Design review: a nanobody against a HigB family toxin from Bradyrhizobium

The target is a HigB family toxin, the toxin half of a type II toxin-antitoxin system, from an unclassified Bradyrhizobium; the sequence used may be one domain of it. Toxins of this family typically stop bacterial growth by cutting messenger RNA.

Target sequence: MRIHGHGLMQKFWTNFPDAEKSLRAWFYEAKAASWNMPAELKAHYRHASILKRGRAVFNICGNKYRLVVHINYDAGIVLIGWLGTHADYDNISAEQI

The binder is a nanobody of 118 residues, a single domain that normally meets its target through three loops, CDR1, CDR2 and CDR3.

Starting design: QVQLVESGGGLVQPGGSLRLSCVASGFTFGPYTMNWFRQAPGKEREFVAGVQLDVDLTYYADSVKGRFTVSRDDAKNTVYLQMNSLKPEDTGVYYCKRGDDSRGPALWGQGTQVTVSS

Co-folded model of the target and the binder:
């Protein structure tokens, strides 16, 4: 996949250094992946949540952090939309981001 | 009947412009991604541009960035592809597709021919 919005990851691990290794691992795995539909993403990341409008939510560092992305499967593009703690995620509507 | 109908294709000189339309019927815009594809003779269909309608997020292939613009008119249930600075390499049949999400099937239009030739 082609990943956009990488600056959000860098900003996040500046404030949450324990996330850097896991976020870098996610980035390289997603960059190497070719998800053509939500089912392929879910097969690769079984704990990911598939949302409406091409969104997905990934768990980072187990249950500590959430990564919300926008995906155009036809384009092969992933847009990083939001990063935060599990608690912060409970207070937002990811389908609205 | 659920369908997509493309129009606005034609013959144009290099450097010219065309505006394609994709009219949707049988469903309301909202939870869908609408994508443009093209297919040159003897080649596979390739992604060109798209929009996530609910959040107005736009996507472009690298080959068309800065030259093509996707837009919409919700009152007309229509997505547009404005094609500027056209090149011979842009020649092909252009298809509108309602993108697959976890909630609905993919839907293709029949296509409109674009020919960029001197």
């Amino acid at each position: 996949m082609r990943i956009h919005g990488h600056g959000l990851m860098q900003k996040f691990w500046t404030n949450f250094p324990d996330a850097e290794k896991s976020l870098r691992a996610w980035f390289y795995e997603a960059k190497a992946a070719s998800w053509n539909m939500p089912a392929e993403l879910k097969a690769h990341y079984r704990h990911a949540s598939i949302l409406k409008r091409g969104r997905a939510v990934f768990n980072i560092c187990g249950n500590k952090y959430r990564l919300v992305v926008h995906i155009n499967y036809d384009a092969g593009i992933v847009l990083i939309g939001w990063l935060g703690t599990h608690a912060d995620y409970d207070n937002i509507s990811a389908e609205q981001i | 009947q659920v369908q997509l109908v493309e129009s606005g294709g034609g013959l144009v000189q290099p450097g010219g412009s065309l505006r394609l339309s994709c009219v949707a019927s049988g469903f309301t815009f909202g939870p869908y991604t609408m994508n443009w594809f093209r297919q040159a003779p003897g080649k596979e269909r390739e992604f060109v541009a798209g929009v996530q309608l609910d959040v107005d997020l736009t996507y472009y292939a690298d080959s068309v960035k800065g030259r093509f613009t996707v837009s919409r008119d919700d009152a007309k249930n229509t997505v547009y592809l404005q094609m500027n600075s056209l090149k011979p390499e842009d020649t092909g049949v252009y298809y509108c597709k309602r993108g697959d999400d976890s909630r609905g099937p993919a839907l293709w239009g029949q296509g409109t021919q674009v020919t960029v030739s001197s």

Each effect reported here comes from a structure prediction model's own judgement of the interface; structures and outcomes alike are computed, and none has been measured. The starting design had no dependable placement on the toxin, so none of its residues could be assigned a trustworthy contact. Its CDR2 had Gln52, Asp54, Val55 and Leu57, and its CDR3 was rich in charge, with Lys97, Asp100, Asp101 and Arg103. Each candidate below altered the running best, which at first was this starting design.

The first candidate combined two mutations, Pro31 to Tyr in CDR1 and Lys97 to Asn in CDR3. Neither old residue had a contact that could be trusted. The pair was predicted to weaken binding, and the starting design remained the running best. Tyr31 and Asn97 were not reliably placed either, so the contacts offer no explanation. The change did remove a positive charge from CDR3.

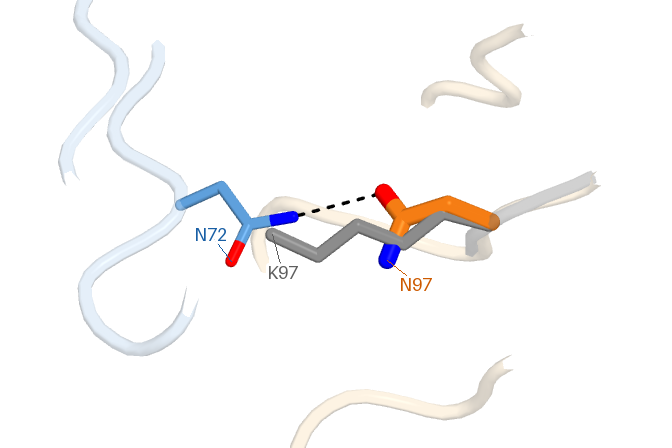
Close-up of Lys97 to Asn, with the old side chain in gray, the new one in orange and the target's Asn72 in blue; the old binder is laid onto the new pose. These views use one predicted model apiece and draw its polar contacts as dashes; the text follows the consensus of the predictions, so the two can differ.

The next candidate had a single mutation in the middle of CDR2, Asp54 to Trp, replacing a small acid with a large aromatic. Asp54 had no dependable contact beforehand. The mutation was predicted to be harmful and was not kept. Trp54 had no reliable position on the toxin, so the cause is open, though the swap cost an acidic charge and added much bulk.

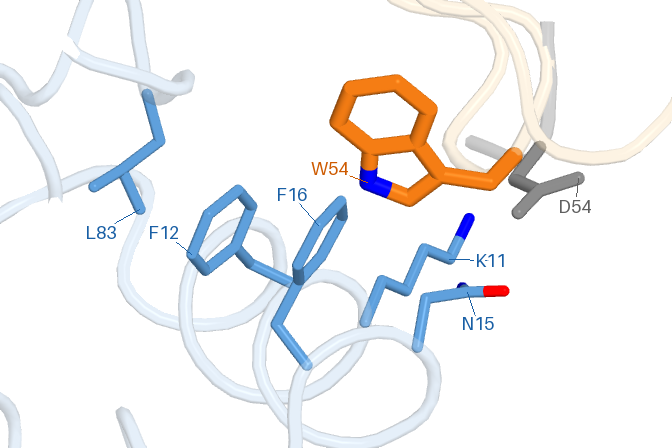
Close-up of Asp54 to Trp, with the target's Lys11, Phe12, Asn15, Phe16 and Leu83 drawn; the old binder is laid onto the new pose.

Leu57 to Arg came next, near the end of CDR2. The leucine's surroundings were unknown. The mutation was predicted to be harmless, with no real change in binding, and the starting design stayed in place. Arg57 was modelled with a hydrogen bond to the target's His70 and with its side chain lying against His70 and Leu79. Those contacts brought no predicted gain, perhaps because a charged group is a poor match for the greasy Leu79.

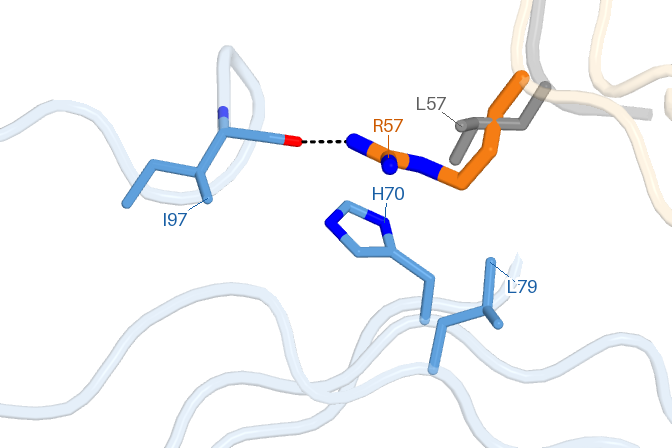
Close-up of Leu57 to Arg, with the target's His70, Leu79 and Ile97 drawn.

Two more CDR2 mutations were then paired: Gln52 to Asp, which adds a negative charge, and Val55 to Ile, which adds a little greasy bulk. Neither old residue had a settled contact. Predicted binding was about unchanged, and the pair was dropped. Asp52 and Ile55 lacked a dependable placement too, so nothing can be read from their contacts.

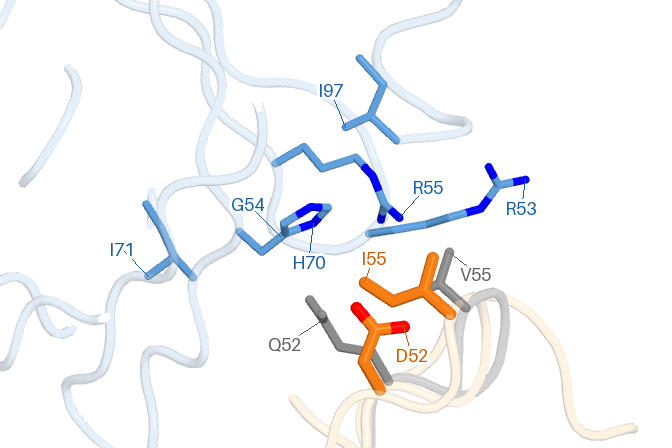
Close-up of Gln52 to Asp and Val55 to Ile, with the target's Arg53, Gly54, Arg55, His70, Ile71 and Ile97 drawn.

A broader candidate carried four mutations: Thr33 to Tyr and Asn35 to Thr in CDR1, and Asp100 to Leu and Arg103 to Tyr in CDR3. None of the four old residues had a contact to rely on. Together they were predicted to weaken binding, and the starting design was retained. The new residues were no better placed, so neither the cause nor the share of each mutation can be determined.

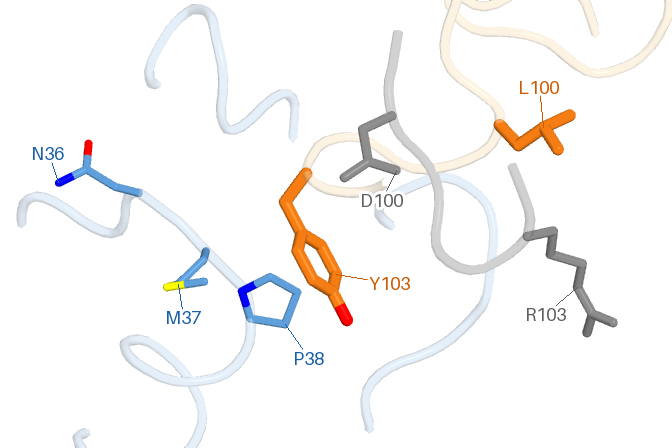
Close-up of Asp100 to Leu and Arg103 to Tyr, with the target's Asn36, Met37 and Pro38 drawn; the old binder is laid onto the new pose.

Val55 to Ile then returned, this time with Arg103 to Asp, which reverses a charge in CDR3. Both positions still lacked trustworthy contacts. This pair was predicted to strengthen binding and became the running best. Ile55 now rested against the target's His70, and Asp103 formed a salt bridge with the target's Lys52. An acid facing a lysine is a likely contributor, but the two mutations were not separated.

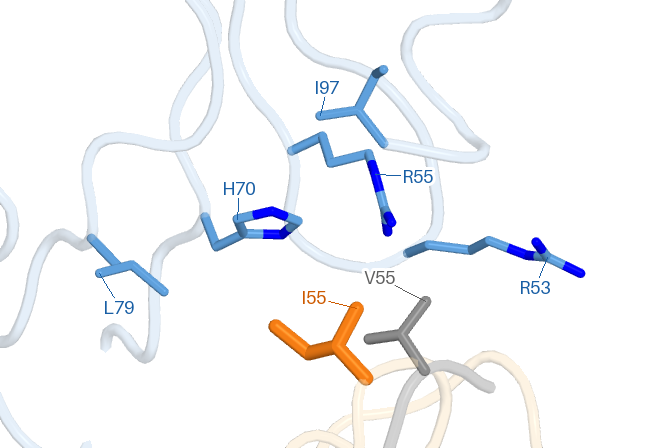
Close-up of Val55 to Ile, with the target's Arg53, Arg55, His70, Leu79 and Ile97 drawn.

With the binder now placed, the old contacts could be described. The next candidate joined Asp54 to Leu in CDR2 with Ser102 to Gln in CDR3. Asp54 had lain against the target's Arg53 and formed a salt bridge with its Arg55, while Ser102 had only a slight contact with Ile50 and Lys52. The pair was predicted to weaken binding greatly, and the running best was unchanged. The dependable placement vanished, leaving no new contacts to describe. Replacing an acid that faced arginines with a greasy side chain probably contributed, though Gln102 may share the blame.

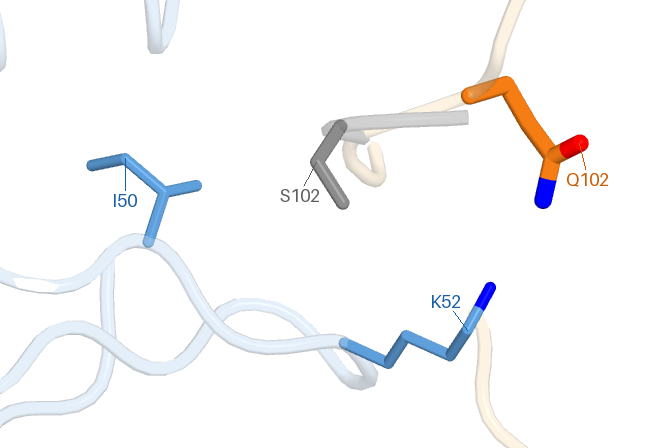
Close-up of Ser102 to Gln, with the target's Ile50 and Lys52 drawn; the variant is laid onto the earlier design's pose.

Four mutations followed: Met34 to Ile in CDR1, Gln52 to Asp and Leu57 to Tyr in CDR2, and Asp100 to Tyr in CDR3. Met34 had no lasting contact with the toxin. Gln52 hydrogen-bonded both His70 and the backbone of Arg53 and lay against His70; Leu57 packed on Leu79, and Asp100 sat against Pro38. The set was predicted to strengthen binding by a wide margin and became the running best. Tyr57 kept Leu79 and added a hydrogen bond to the target's His4, while Tyr100 spread over Met37, Pro38 and Tyr73. Asp52 made only light contact with Arg53 and His70, and Ile34 made none that lasted. Tyrosine can pair a greasy ring with a polar hydroxyl, which may have helped at 57, but no single mutation can be credited.

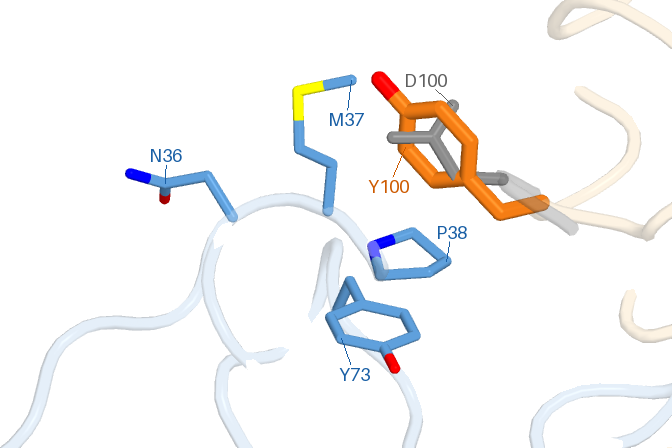
Close-up of Asp100 to Tyr, with the target's Asn36, Met37, Pro38 and Tyr73 drawn.

The following candidate changed the start of CDR1, Phe29 to Leu and Gly30 to Ser. Neither old residue had a lasting contact with the toxin. The pair was predicted to be helpful and was carried forward. Leu29 and Ser30 did not reach the toxin either, so the contacts do not account for the gain; any effect would have to be indirect.

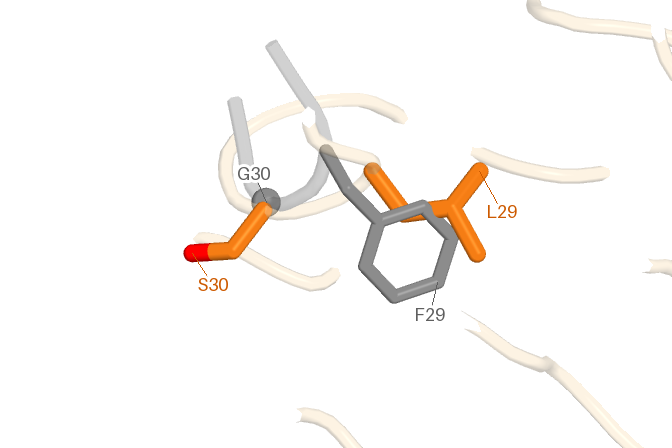
Close-up of Phe29 to Leu and Gly30 to Ser, with no target residue close enough to be drawn.

Next came Pro31 to Glu in CDR1 and Asp54 to Glu in CDR2. Pro31 had been lying against the target's Arg53, and Asp54 held salt bridges with both Arg53 and Arg55. Predicted binding stayed about level, and the running best was kept. Glu54 retained both salt bridges, while Glu31 had only a faint contact with Arg53. The result at 54 is what one would expect when one acid replaces another.

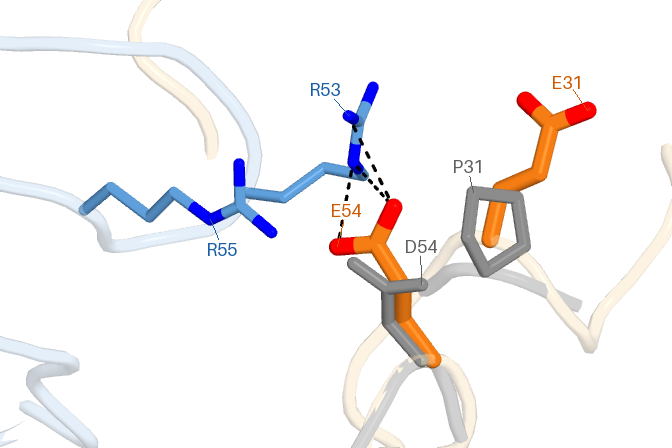
Close-up of Pro31 to Glu and Asp54 to Glu, with the target's Arg53 and Arg55 drawn.

Tyr100 to Trp tested a larger aromatic in CDR3. Tyr100 had been covering the target's Met37, Pro38 and Tyr73. The mutation was predicted to be harmless but no improvement, and it was not adopted. Trp100 covered the same three residues, so one aromatic seems to have stood in for another.

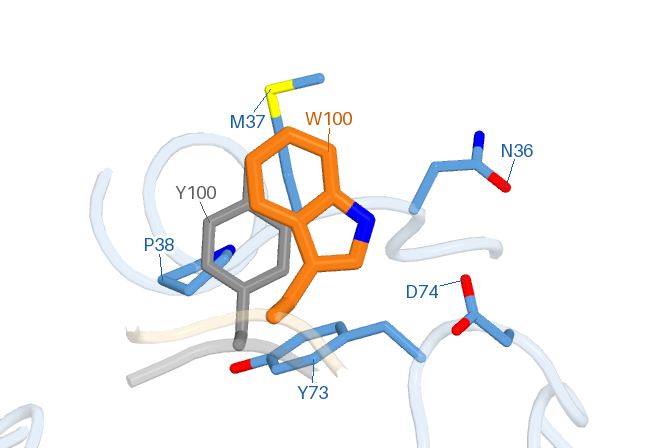
Close-up of Tyr100 to Trp, with the target's Asn36, Met37, Pro38, Tyr73 and Asp74 drawn.

The same position was then changed from Tyr100 to Asp, restoring the residue of the starting design. At stake was the tyrosine's whole contact with Met37, Pro38 and Tyr73. The mutation was predicted to strengthen binding, and it was carried forward. Asp100 had no lasting contact of its own, but the neighbouring Asp101 gained a hydrogen bond to the backbone of the target's Arg53. The aromatic contact at 100 was evidently not needed in the model, and a smaller residue there may suit the loop better.

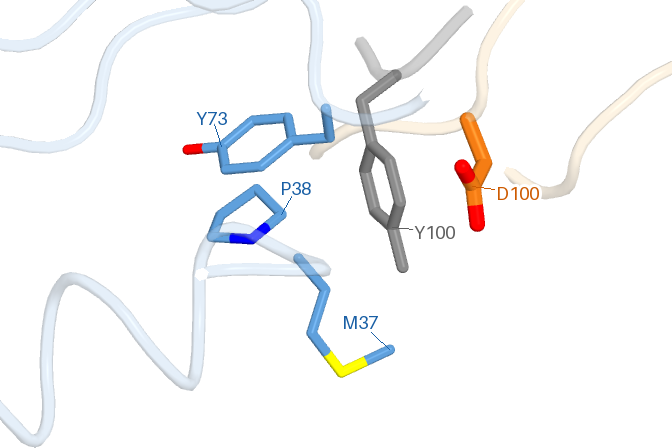
Close-up of Tyr100 to Asp, with the target's Met37, Pro38 and Tyr73 drawn.

A four-part candidate came next: Pro31 to Arg in CDR1, with Asp52 to Arg, Asp54 to Ala and Tyr57 to Phe in CDR2. Pro31 lay against Arg53; Asp52 now held a salt bridge with Arg55, and Asp54 held them with Arg53 and Arg55. Tyr57 hydrogen-bonded His4 and packed on Leu79. The set was predicted to be severely harmful, and the running best stood. Arg31 ended up near the like-charged Arg53, and Ala54 had no lasting contact. Arg52 found hydrogen bonds to the backbone of Arg53 and Ile71 and lay against His70, while Phe57 packed on His4, Ile77 and Leu79 without the hydrogen bond. Elsewhere, the binder's Tyr59 moved from Asn72 to Arg2 and His4, Asp100 met Arg53, Phe47 left Asp74, and Asp101 lost its hydrogen bond. Swapping acids for arginines opposite a basic patch is a likely reason, although the four effects cannot be separated.

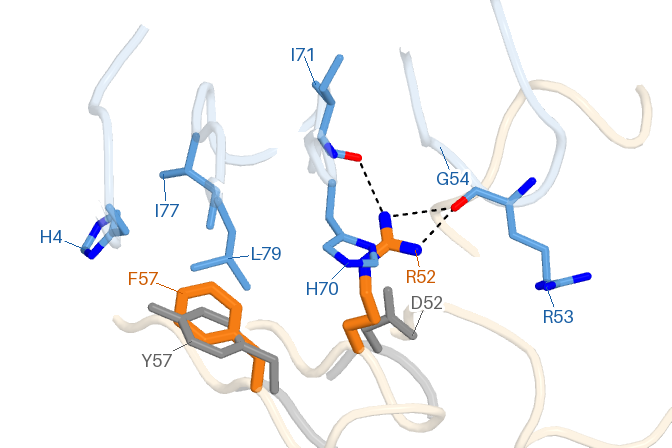
Close-up of Asp52 to Arg and Tyr57 to Phe, with the target's His4, Arg53, Gly54, His70, Ile71, Ile77 and Leu79 drawn.

Another set of four joined Ile55 to Leu and Tyr59 to Arg in CDR2 with Lys97 to Leu and Asp101 to Ser in CDR3. Ile55 packed on His70, and Tyr59 on Asn72, Ala75 and Ile77. Lys97 formed a salt bridge with the target's Asp74, and Asp101 lay against Arg53 while hydrogen-bonding its backbone. Predicted binding dropped sharply, and none of the four was kept. The placement was lost, so the new residues have no contacts to report. Losing the lysine that answered Asp74 may have mattered, but any of the four could have been responsible.

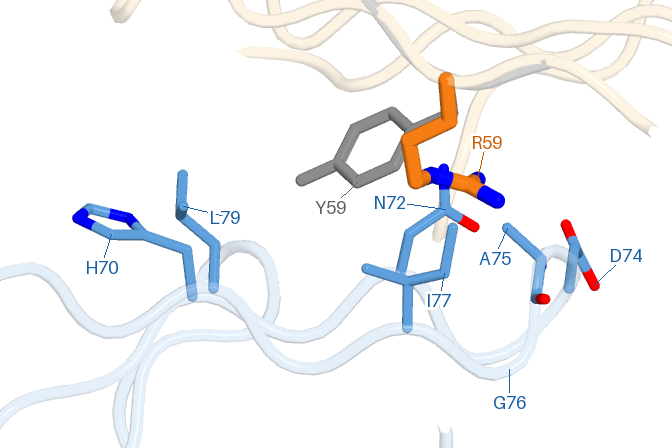
Close-up of Tyr59 to Arg, with the target's His70, Asn72, Asp74, Ala75, Gly76, Ile77 and Leu79 drawn; the variant is laid onto the earlier design's pose.

Thr33 to Tyr was then tried alone in CDR1, where the threonine had only grazed the target's Asn72. It was predicted to make next to no difference, and the running best was left as it was. Tyr33 gained a hydrogen bond to the backbone of Ile71 and packed on Ile71 and Asn72. More contact did not mean stronger predicted binding here, and the contacts do not say why.

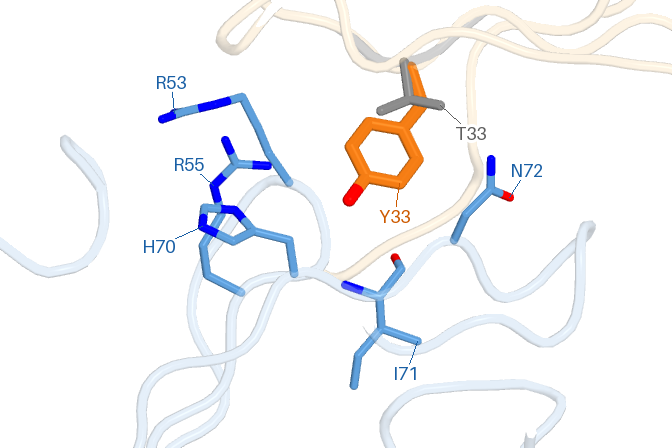
Close-up of Thr33 to Tyr, with the target's Arg53, Arg55, His70, Ile71 and Asn72 drawn.

Asp52 to Glu and Tyr57 to Asn followed, both in CDR2. Asp52 had its salt bridge with Arg55, and Tyr57 its hydrogen bond to His4 and packing on Leu79. The pair was predicted to weaken binding greatly and was rejected. Glu52 kept the salt bridge and added a hydrogen bond and packing with His70. Asn57 still touched Leu79 but lost His4. The shorter, non-aromatic residue at 57 is therefore the more likely culprit, though the pair was never split.

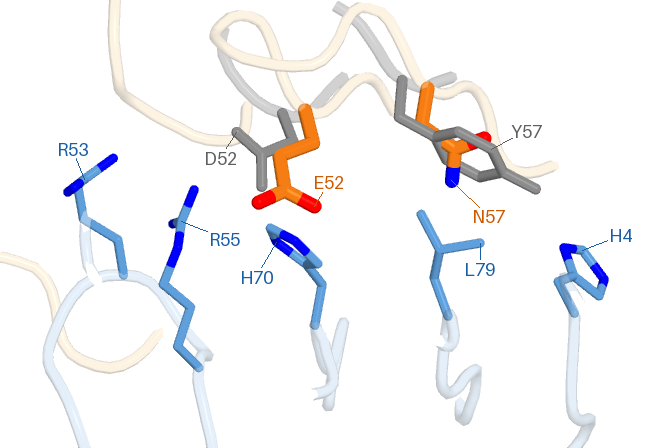
Close-up of Asp52 to Glu and Tyr57 to Asn, with the target's His4, Arg53, Arg55, His70 and Leu79 drawn.

Two CDR3 glycines were altered next, Gly99 to Pro and Gly104 to Tyr. Neither had a lasting contact with the toxin. The pair was predicted to be helpful and became the running best. Pro99 came just within reach of Asp74, and Tyr104 of Arg53, while the binder's Asn35 no longer packed on Asp74. Such slight contacts hardly explain the gain. Both mutations replace flexible glycine, so a steadier loop is possible but unproven.

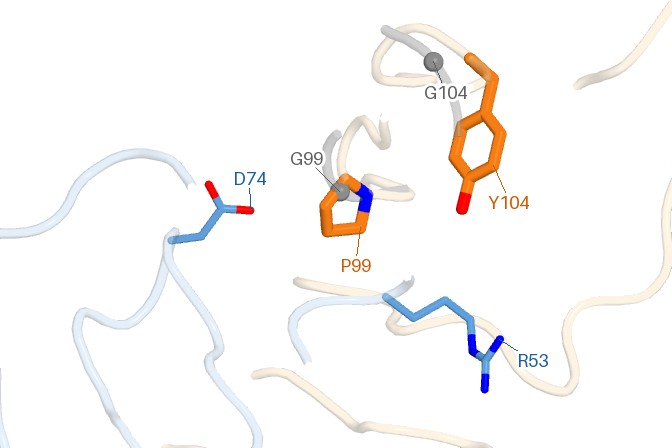
Close-up of Gly99 to Pro and Gly104 to Tyr, with the target's Arg53 and Asp74 drawn.

Asp52 to Gln then tested the charge at 52 by itself. The aspartate held its salt bridge with the target's Arg55. The mutation was predicted to be harmless, without any gain, and was not taken up. Gln52 gave up the salt bridge but hydrogen-bonded His70 and packed against it, a polar exchange that may have balanced the loss.

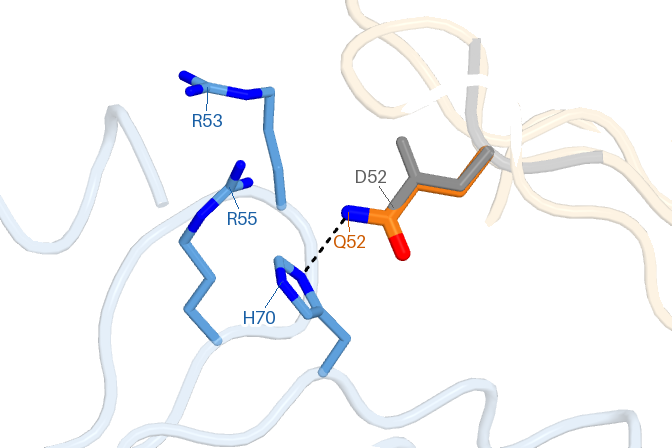
Close-up of Asp52 to Gln, with the target's Arg53, Arg55 and His70 drawn.

Asp54 to Gly put the same question to position 54, where the aspartate formed salt bridges with Arg53 and Arg55. Removing the side chain was predicted to leave binding about the same, and the running best was retained. Gly54 had no lasting contact. Neighbouring acids may have made up for the lost charge, but the contacts do not show it.

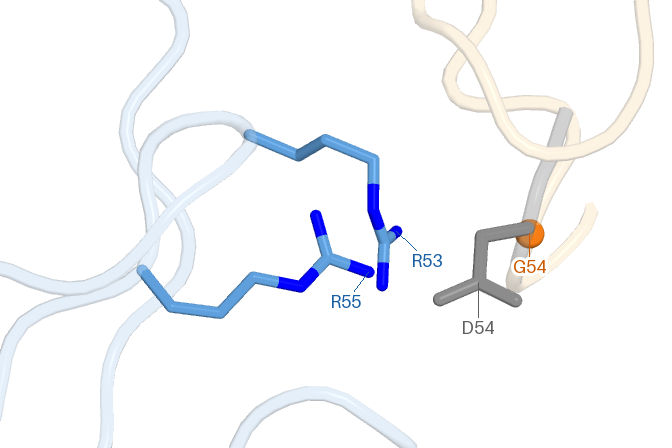
Close-up of Asp54 to Gly, with the target's Arg53 and Arg55 drawn.

The overall best was thus the candidate that introduced Pro99 and Tyr104. It also carried Leu29, Ser30, Ile34, Asp52, Ile55, Tyr57 and Asp103, with Asp100 back as it began. It was predicted to bind far more strongly than the starting design, with a confident placement.

Final design: QVQLVESGGGLVQPGGSLRLSCVASGFTLSPYTINWFRQAPGKEREFVAGVDLDIDYTYYADSVKGRFTVSRDDAKNTVYLQMNSLKPEDTGVYYCKRPDDSDYPALWGQGTQVTVSS

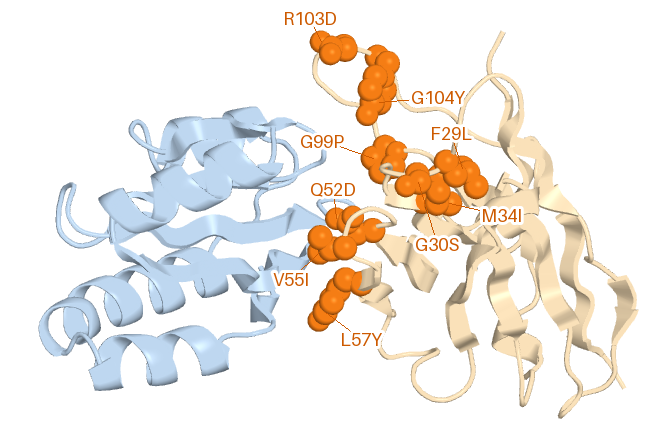
The whole final complex, with the target in pale blue, the binder in pale orange and the side chains that differ from the start as orange spheres.

The predictions favor a binder that sets acids against the toxin's basic patch of Lys52, Arg53 and Arg55. In the final model Asp103 pairs with Lys52, Asp52 with Arg55, and Asp54 with both arginines, while Asp101 hydrogen-bonds the backbone of Arg53. No single one of these is known to be essential: Gln52 and Gly54 were each tolerated alone, and Glu54 was tolerated alongside Glu31. What position 54 seems to resist is greasy bulk, since Trp failed alone in the unplaced starting design and Leu failed together with Gln102. Added arginines are best avoided here, because Arg31 and Arg52 appeared in a candidate with a large predicted loss, though alongside other changes.

Around His4, His70 and Leu79, the predictions favor tyrosine at 57 and a compact greasy residue at 55. Tyr57 arrived within a strongly improved set, and both Phe57 and Asn57 appeared in sets that fared far worse, so the case for it is good but not isolated. Ile55 packs on His70; Leu55 was seen only in a failed set of four.

Near Asp74 the binder needs a positive charge, which Lys97 supplies. Both sets that replaced it did worse, though it was never tested alone. Asn35 hydrogen-bonds Asn72 and Asp74, Tyr59 packs on Asn72, Ala75 and Ile77, and the framework residues Phe37 and Phe47 press on Asp74, with Phe47 also reaching Ala75. These are sensible to keep, although the two phenylalanines were never varied. So is Asp62, which pairs with Arg2; nearby Lys65 faces that same arginine with a like charge and is an untested place to look for improvement.

Finally, more contact is not a goal in itself. Tyr33 gained contacts without a predicted benefit, and at position 100 aspartate was favored over tyrosine despite touching less. The gains from Leu29 with Ser30, and from Pro99 with Tyr104, came with little or no contact to explain them, so these pairs are best kept together until each mutation has been tested alone.